User: How does this starting design, a 64-residue minibinder, sit on its target, a GNAT family N-acetyltransferase from Burkholderia?

Target: MRVRMNKSAIVAAVDGWQCFKHDLLRARAQRSNGGWANYFLLHVGSDEAGLMVLDILDRPPCAVIREIYVLPDFRQGGLGDQLLSHAQTVAERRLLRTLKLEVRPLDASTSLEWLTQWYLKRGFREDPTRPAEMIKEFAGSTVS

Starting design: MISAEELRDPETAVRFVIEHAEKGERSKELRELLESLDDDQLWDFYKAFRESGVTKQQVERVAR

Backbone model:
């Protein structure tokens, strides 16, 4: 393995969309603001490399992925997987059992089919009655 | 005068929240409706509010 710990991406919660320095990431975060949003910065060293926006709902109890986005220069290292893994960790810590999303084009270069397959491979399923909606359910934690 | 049945339509609820938030008004009818909805219905309301630009704070304030 050529990747070392000091080159690993770090995902950190940030206080709001204004905290993103990169113009494209900040614009994406701002578009997803609605008062439910929780913001996460993906960075590699001092470089901002991507973002995640999660809406956390009490009713229905779920976490909603509004954005998982990695800047083009940082694609090819599984950084989307790191963001998705973090989303599930956040949801589990909130005692939620569900991630939900709507599959939407990230930009003109991203195929809807490719993105759907990306989520399918990661344990999401399509909602049979709601176009472009996908859901991942975790096993209920053993609470004792 | 809006009925609880009319508010069960998410788009109607969006317009209602906008109207009441502009006036600083509260609505027991909206609060009671939202409390009565099941998870599938609440999902539809969340999406409608989110897509219309209505904020969580506006919904909470009107339904308070």
């Amino acid at each position: 393995m050529r990747v070392r710990m000091n080159k690993s991406a770090i995902v950190a919660a940030v206080d709001g969309w204004q905290c993103f320095k990169h113009d494209l990431l900040r614009a994406r975060a701002q578009r997803s603001n609605g008062g439910w949003a929780n913001y996460f910065l993906l960075h590699v060293g001092s470089d901002e490399a991507g973002l995640m926006v999660l809406d956390i709902l009490d009713r229905p109890p779920c976490a909603v992925i509004r954005e998982i986005y990695v800047l083009p220069d940082f694609r090819q290292g599984g950084l989307g997987d790191q963001l998705l893994s973090h989303a599930q960790t956040v949801a589990e810590r909130r005692l939620l059992r569900t991630l939900k999303l709507e599959v939407r084009p990230l930009d003109a270069s991203t195929s809807l089919e490719w993105l759907t397959q990306w989520y399918l491979k990661r344990g999401f399923r399509e909602d049979p009655t709601r176009p472009a909606e996908m859901i991942k359910e975790f096993a209920g934690s053993t609470v004792s | 005068m809006i009925s609880a049945e009319e508010l069960r339509d998410p788009e109607t609820a969006v317009r209602f929240v906008i109207e009441h938030a502009e006036k600083g008004e509260r609505s027991k009818e909206l609060r009671e409706l939202l409390e009565s909805l099941d998870d599938d219905q609440l999902w539809d309301f969340y999406k409608a509010f989110r897509e219309s630009g209505v904020t969580k704070q506006q919904v909470e304030r009107v339904a308070r």

Advisor: The structures and every change in binding described here are computed, not measured. The binder lays helix 4 across the target's strands and neighbouring loops. Binder W43 rests against target L57, P60, V64, K100, R130 and E133, hydrogen bonding to E133. Binder Y46 fits against target W36, D55, L57 and V64, hydrogen bonding to D55.

Around these rings, binder D44, K47 and R50 form salt bridges with target R130, E133 and E102, respectively. In helix 5, binder K56 lies against target G35 and W36, and its backbone bonds to that of target G34.

User: Do E35R and Y46F impair binding to the target?

Advisor: Yes, predicted binding is impaired, so the start remains the working design. Without the hydroxyl, binder F46 loses the hydrogen bond to target D55, and it also leaves V64. Position 35, in helix 3, only grazes target R59 either way. The missing hydroxyl is a plausible cause, though the pair does not isolate it.

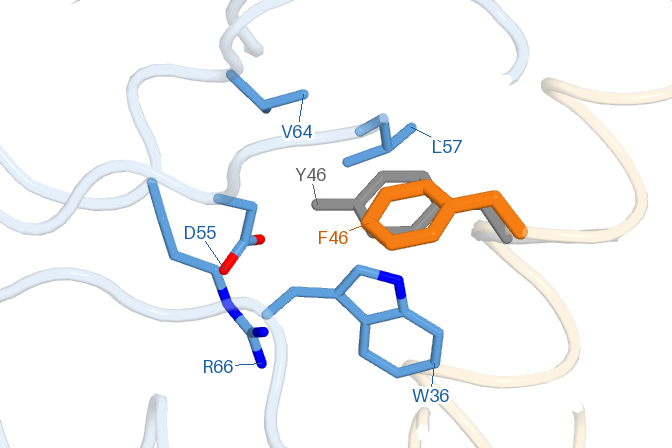
Y46F beside target W36, D55, L57, V64 and R66, with the old side chain gray, the new one orange and target residues blue. In every panel, a dashed line is a polar contact in that particular model; the text counts only contacts that most of the models share.

User: Is binding worse or better with K47R and V54P?

Advisor: Worse, by prediction, and both are dropped. Binder R47 keeps the salt bridge to target E133 but no longer packs against it, and remains near the positive target R130. Binder loop position 54 just brushes target W36 as valine or proline. Looser packing or a stiffer loop could be responsible.

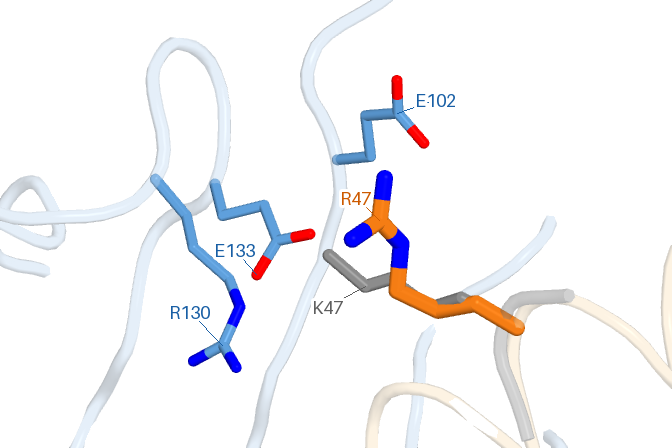
K47R with target E102, R130 and E133.

User: In short, what is the expected effect of D44Y and R50D?

Advisor: They are expected to diminish binding greatly and are not kept. The salt bridges from binder 44 to target R130 and from binder 50 to target E102 disappear. The new D50 pairs with target R66 but sits near the negative target D55, so repulsion may add to the loss.

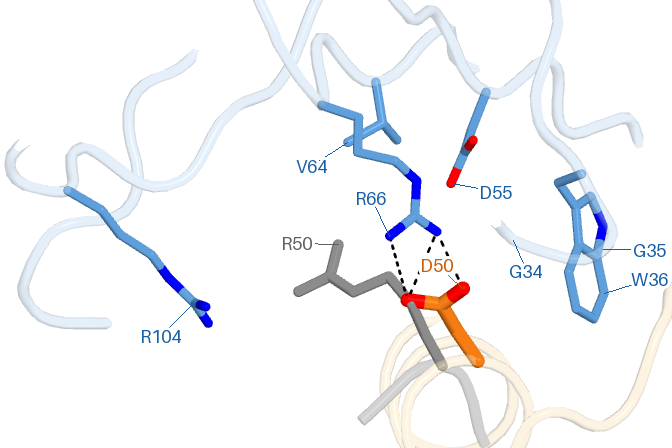
R50D among target W36, D55, V64, R66 and R104.

User: What's the verdict on L34Q, D39F and K56Y?

Advisor: Neutral: predicted binding is about the same, and the working design stands. Binder F39, in helix 4, extends its contact from target P60 to C62 and K100. Binder Q34 trades a backbone hydrogen bond to target R59 for packing, while Y56 gives up the bond to target G34 and gains one to D58. The gains and losses may cancel.

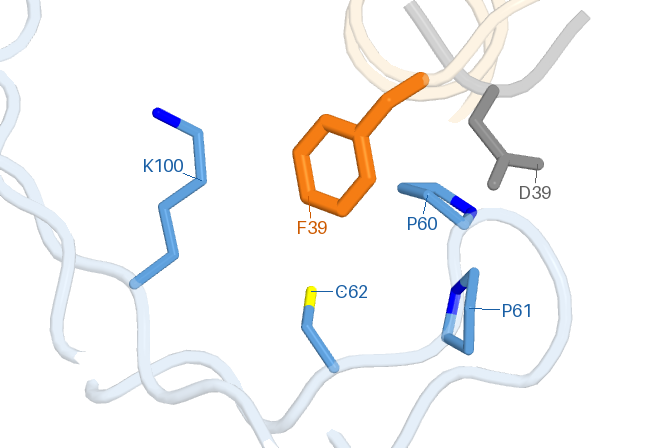
D39F beside target P60, P61, C62 and K100.

User: Do R50K, E51Q and K56M reduce the binder's affinity?

Advisor: Yes, they sharply reduce predicted affinity, and none is retained. Binder K50 stays near the positive target R66 but loses the bridge to E102, suggesting that charge alone cannot replace arginine's reach. Binder Q51 sheds an unfavourable approach to target E102, yet holds no steady contact. Binder M56 keeps target W36 but lets go of G34 and G35.

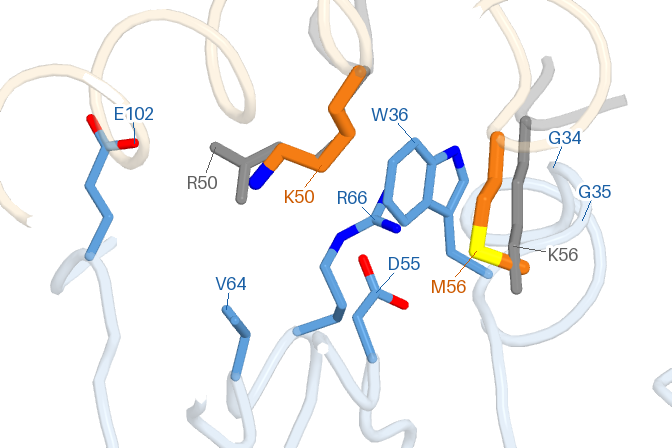
R50K and K56M with target G34, G35, W36, R66 and E102.

User: Do D44S and Y46E impair binding?

Advisor: Yes, modelled binding is severely impaired, and the variant is discarded. It cannot be placed reliably on the target, so its contacts are unknown. It removes the acid paired with target R130 and replaces a well-packed ring with a negative charge, which would probably be unwelcome beside target D55.

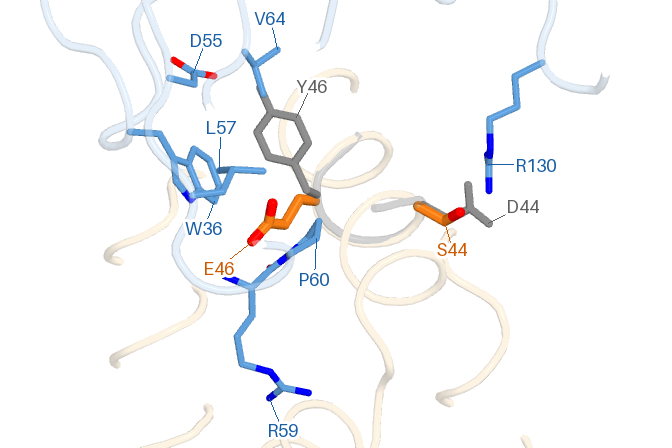
Y46E and D44S laid onto the earlier design's pose, near target W36, D55, L57 and R130.

User: Is binding worse or better with D44Y and Y46L?

Advisor: Much worse in the prediction, so neither carries forward. Again there is no dependable binding arrangement. Leucine keeps binder position 46 hydrophobic but offers neither a ring for target W36 nor a hydroxyl for D55. Losing the charge of binder D44 may also matter.

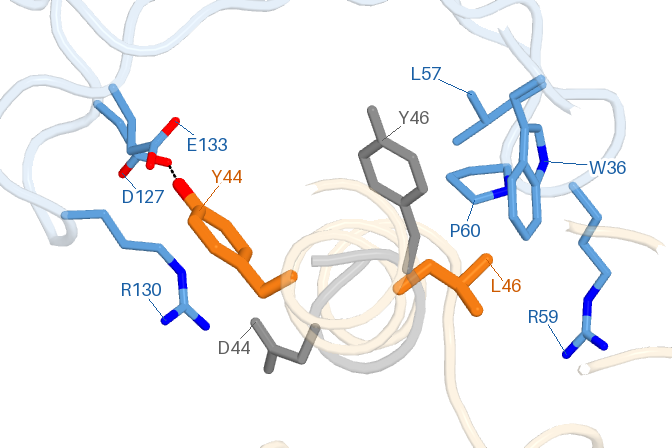
Y46L and D44Y with target W36, L57, R130 and E133.

User: Briefly, what should I expect from W43Y and F49Y?

Advisor: They are expected to enhance binding, and this variant becomes the working design. Binder Y43 keeps the hydrogen bond to target E133 and still rests on P60, K100 and R130, though no longer on L57 or V64. Binder D40 gains a backbone hydrogen bond to target R130, while binder L37 loses one to target R59. Position 49, in helix 4, hardly meets target W36 before or after. The smaller ring at 43 may let the helix settle differently, but neither mutation can be credited alone.

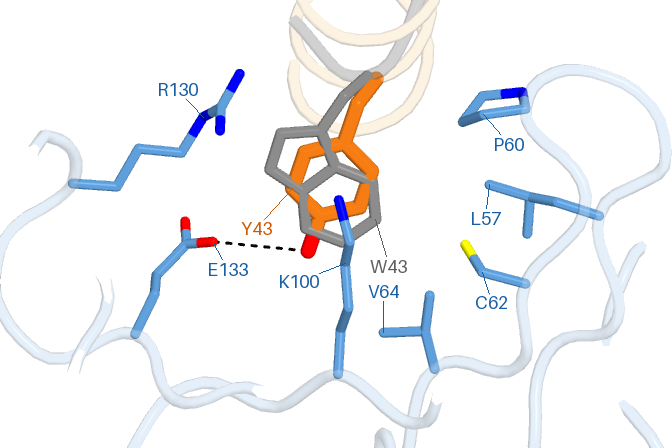
W43Y among target L57, P60, V64, K100, R130 and E133.

User: What's the verdict on E35R, D39E and F45H?

Advisor: Favourable: predicted binding improves, and all three join the working design. Binder 35 still only skims target R59, binder 39 still leans on target P60, and position 45 in helix 4 makes no lasting contact. Binder Y43 picks up packing against target L57, but the mutated residues' own contacts do not explain the gain.

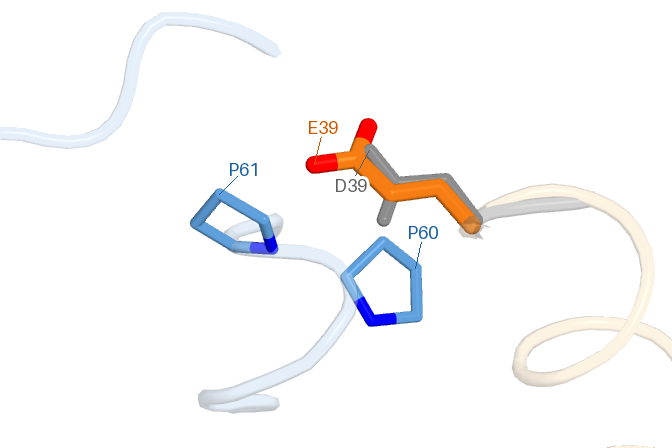
D39E beside target P60 and P61.

User: Do T12V, R35E and R64Q reduce affinity?

Advisor: No, computed affinity stays about as it is, and so the working design is unchanged. Binder 12, in helix 2, and 64, at the chain's end, have no stable partner on the target. Position 35 returns to glutamate and remains marginal to target R59, which suggests that its arginine contributes little.

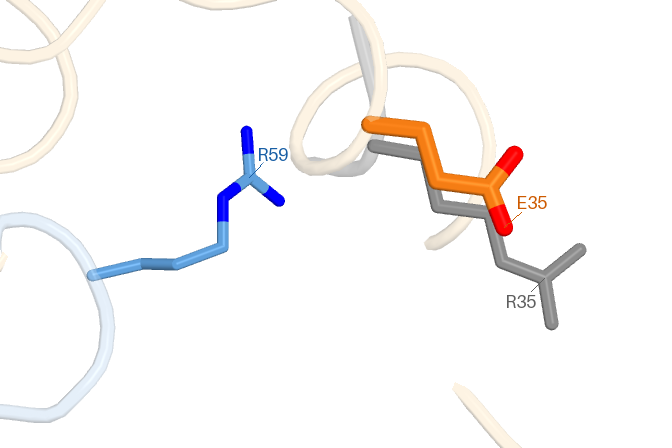
R35E near target R59.

User: Do F16H and S36E impair binding?

Advisor: No, binding is predicted to stay essentially intact, though neither is adopted. Binder 16, in helix 2, and 36, in helix 3, do not steadily engage the target before or after, which fits the lack of effect.

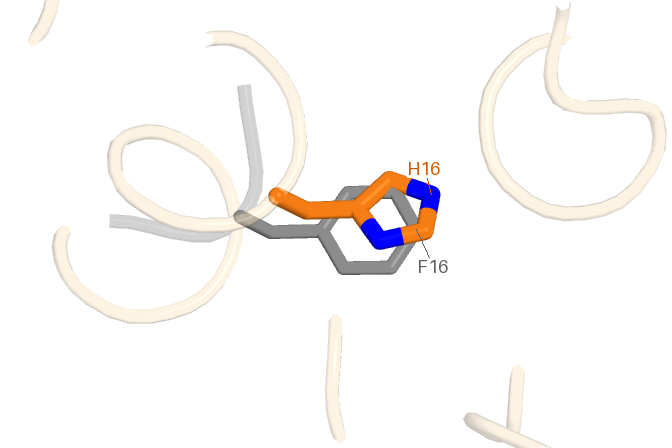
F16H, with no target residue close enough to be drawn.

User: Is binding worse or better with L42F and K47Y?

Advisor: Neither; it is modelled as roughly unchanged, and the working design stays. Binder F42 lies against target R59 as leucine does. Binder Y47 exchanges the salt bridge to target E133 for a hydrogen bond to E102, and no longer puts a positive charge near target R130. Binder E39 gains a bridge to target R97 while D40 loses one to target R130, so these trades may balance.

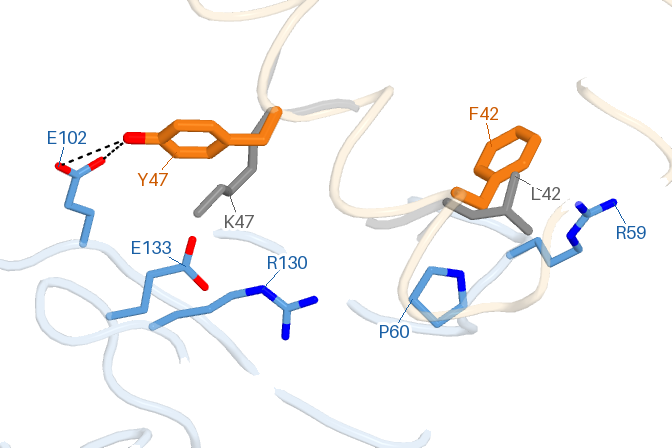
K47Y and L42F with target R59, P60, E102, R130 and E133.

User: What is the expected effect of R35P, E39Y and D40T?

Advisor: They are expected to diminish binding greatly and are set aside. No trustworthy placement emerges. In the working design, binder D40 holds target R130 through a salt bridge and a backbone hydrogen bond, and threonine cannot supply that charge. Proline may also distort helix 3, and the effect of Y39 on packing with target P60 is unknown.

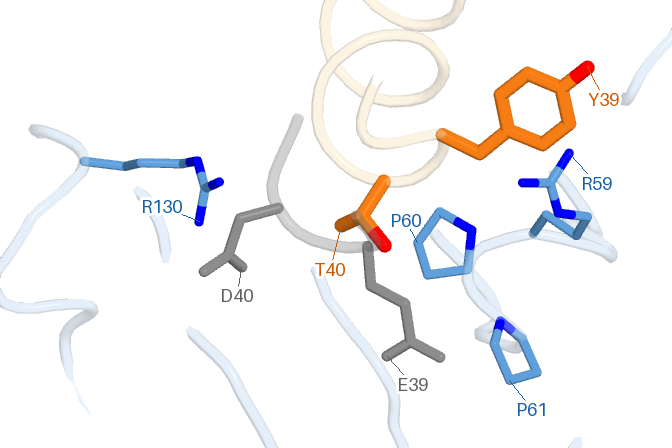
E39Y and D40T laid onto the earlier design's pose, near target R59, P60, P61 and R130.

User: What's the verdict on L42P, Y46F and R50E?

Advisor: Unfavourable, with far weaker predicted binding, so none is kept. The variant's position is too uncertain to read contacts from, but each mutation could hurt. Proline may disrupt helix 4 where it meets target R59, phenylalanine lacks the hydroxyl for target D55, and glutamate reverses the charge facing target E102.

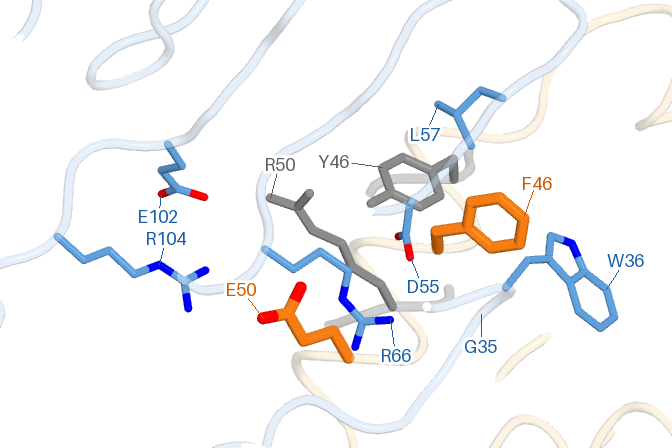
Y46F and R50E with target W36, D55, L57, R66 and E102.

User: Do R35T, E39D and K56L reduce affinity?

Advisor: Yes, they reduce computed affinity, and the working design holds. Binder L56 retains target W36 but loses G35 and the backbone bond to G34. Positions 35 and 39 keep their contacts, while binder Y43 loses target L57 and its hydrogen bond to E133. Loosening at either site could explain the decline.

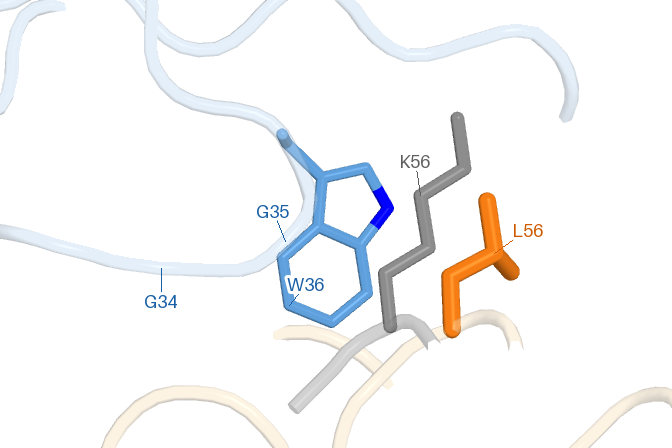
K56L beside target G34, G35 and W36.

User: Do D44W, R50N and K56E impair binding?

Advisor: Yes, predicted binding is heavily impaired, and they are left out. Binder W44 lies against target R130 without a salt bridge. Binder N50 hydrogen bonds to target D55 and R66 but loses E102. Binder E56 gives up target G34 and G35 and brings its negative charge near D58. The new contacts apparently cannot make up for these costs.

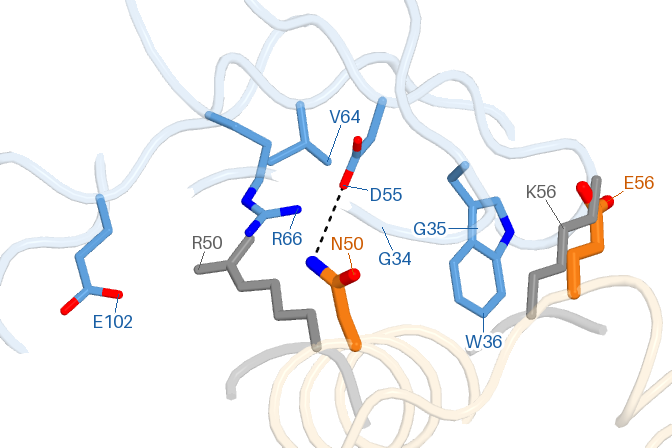
R50N and K56E with target G34, W36, D55, R66 and E102.

User: Is binding worse or better with D40S and L42E?

Advisor: Far worse, as modelled, and neither is taken up. With no reliable docked structure, the reasons are tentative. Serine removes the charge that binder D40 pairs with target R130. Glutamate at 42 might seem to suit target R59, but leucine's nonpolar packing there may matter more.

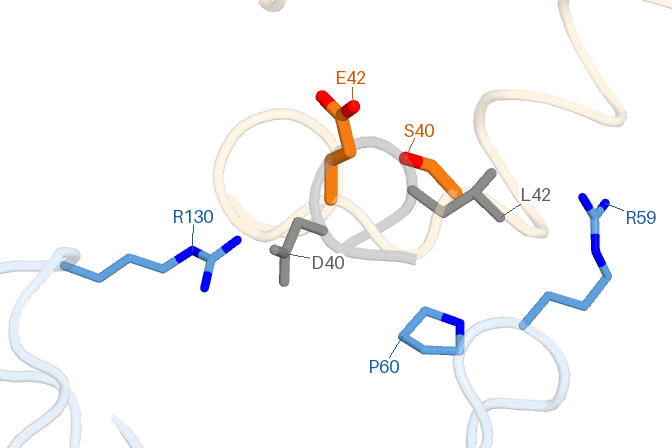
D40S and L42E laid onto the earlier design's pose, near target R59, P60 and R130.

User: Which design comes out best overall?

Advisor: The working design carrying E35R, D39E, W43Y, F45H and F49Y. It is predicted to bind better than the start, and its interface is modelled with confidence.

Final design: MISAEELRDPETAVRFVIEHAEKGERSKELRELLRSLDEDQLYDHYKAYRESGVTKQQVERVAR

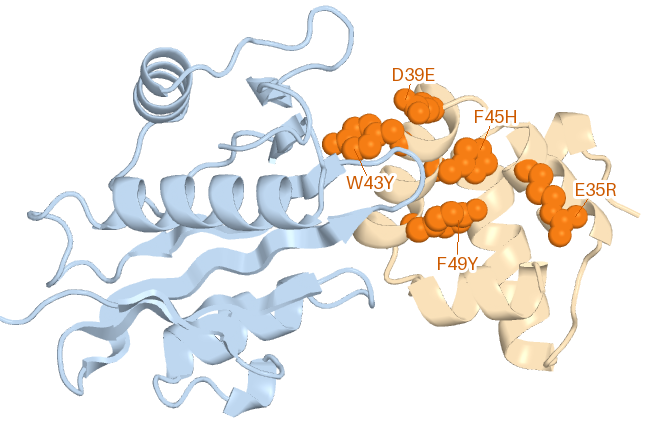
The whole final complex, with the target pale blue, the binder pale orange and side chains that differ from the start as orange spheres.

User: What does this target want from a binder?

Advisor: The predictions favor a helix with aromatic side chains that both pack and hydrogen bond. Binder Y43 covers target L57, P60, K100 and R130 while bonding to E133, and binder Y46 covers target W36, L57 and V64 while bonding to D55. Around them, they favor matched charges: acids at binder 40 and 44 for target R130, and arginine at 50 for target E102. Binder E51 also pairs with target R104 in the final model.

At the edges, they favor leucine or phenylalanine at binder 42 against target R59, and lysine at 56 along the target loop from G34 to W36. Tyrosine at 47 or 56 appears tolerable, in each case with a new hydrogen bond.

Variants that replace binder Y46 or R50, remove the acid at 40 or 44, or introduce proline at 35, 42 or 54 all have weaker predicted binding. So do those with glutamate at 42, or methionine, leucine or glutamate at 56. Since the mutations always come in groups, these are patterns to avoid rather than established effects of single residues.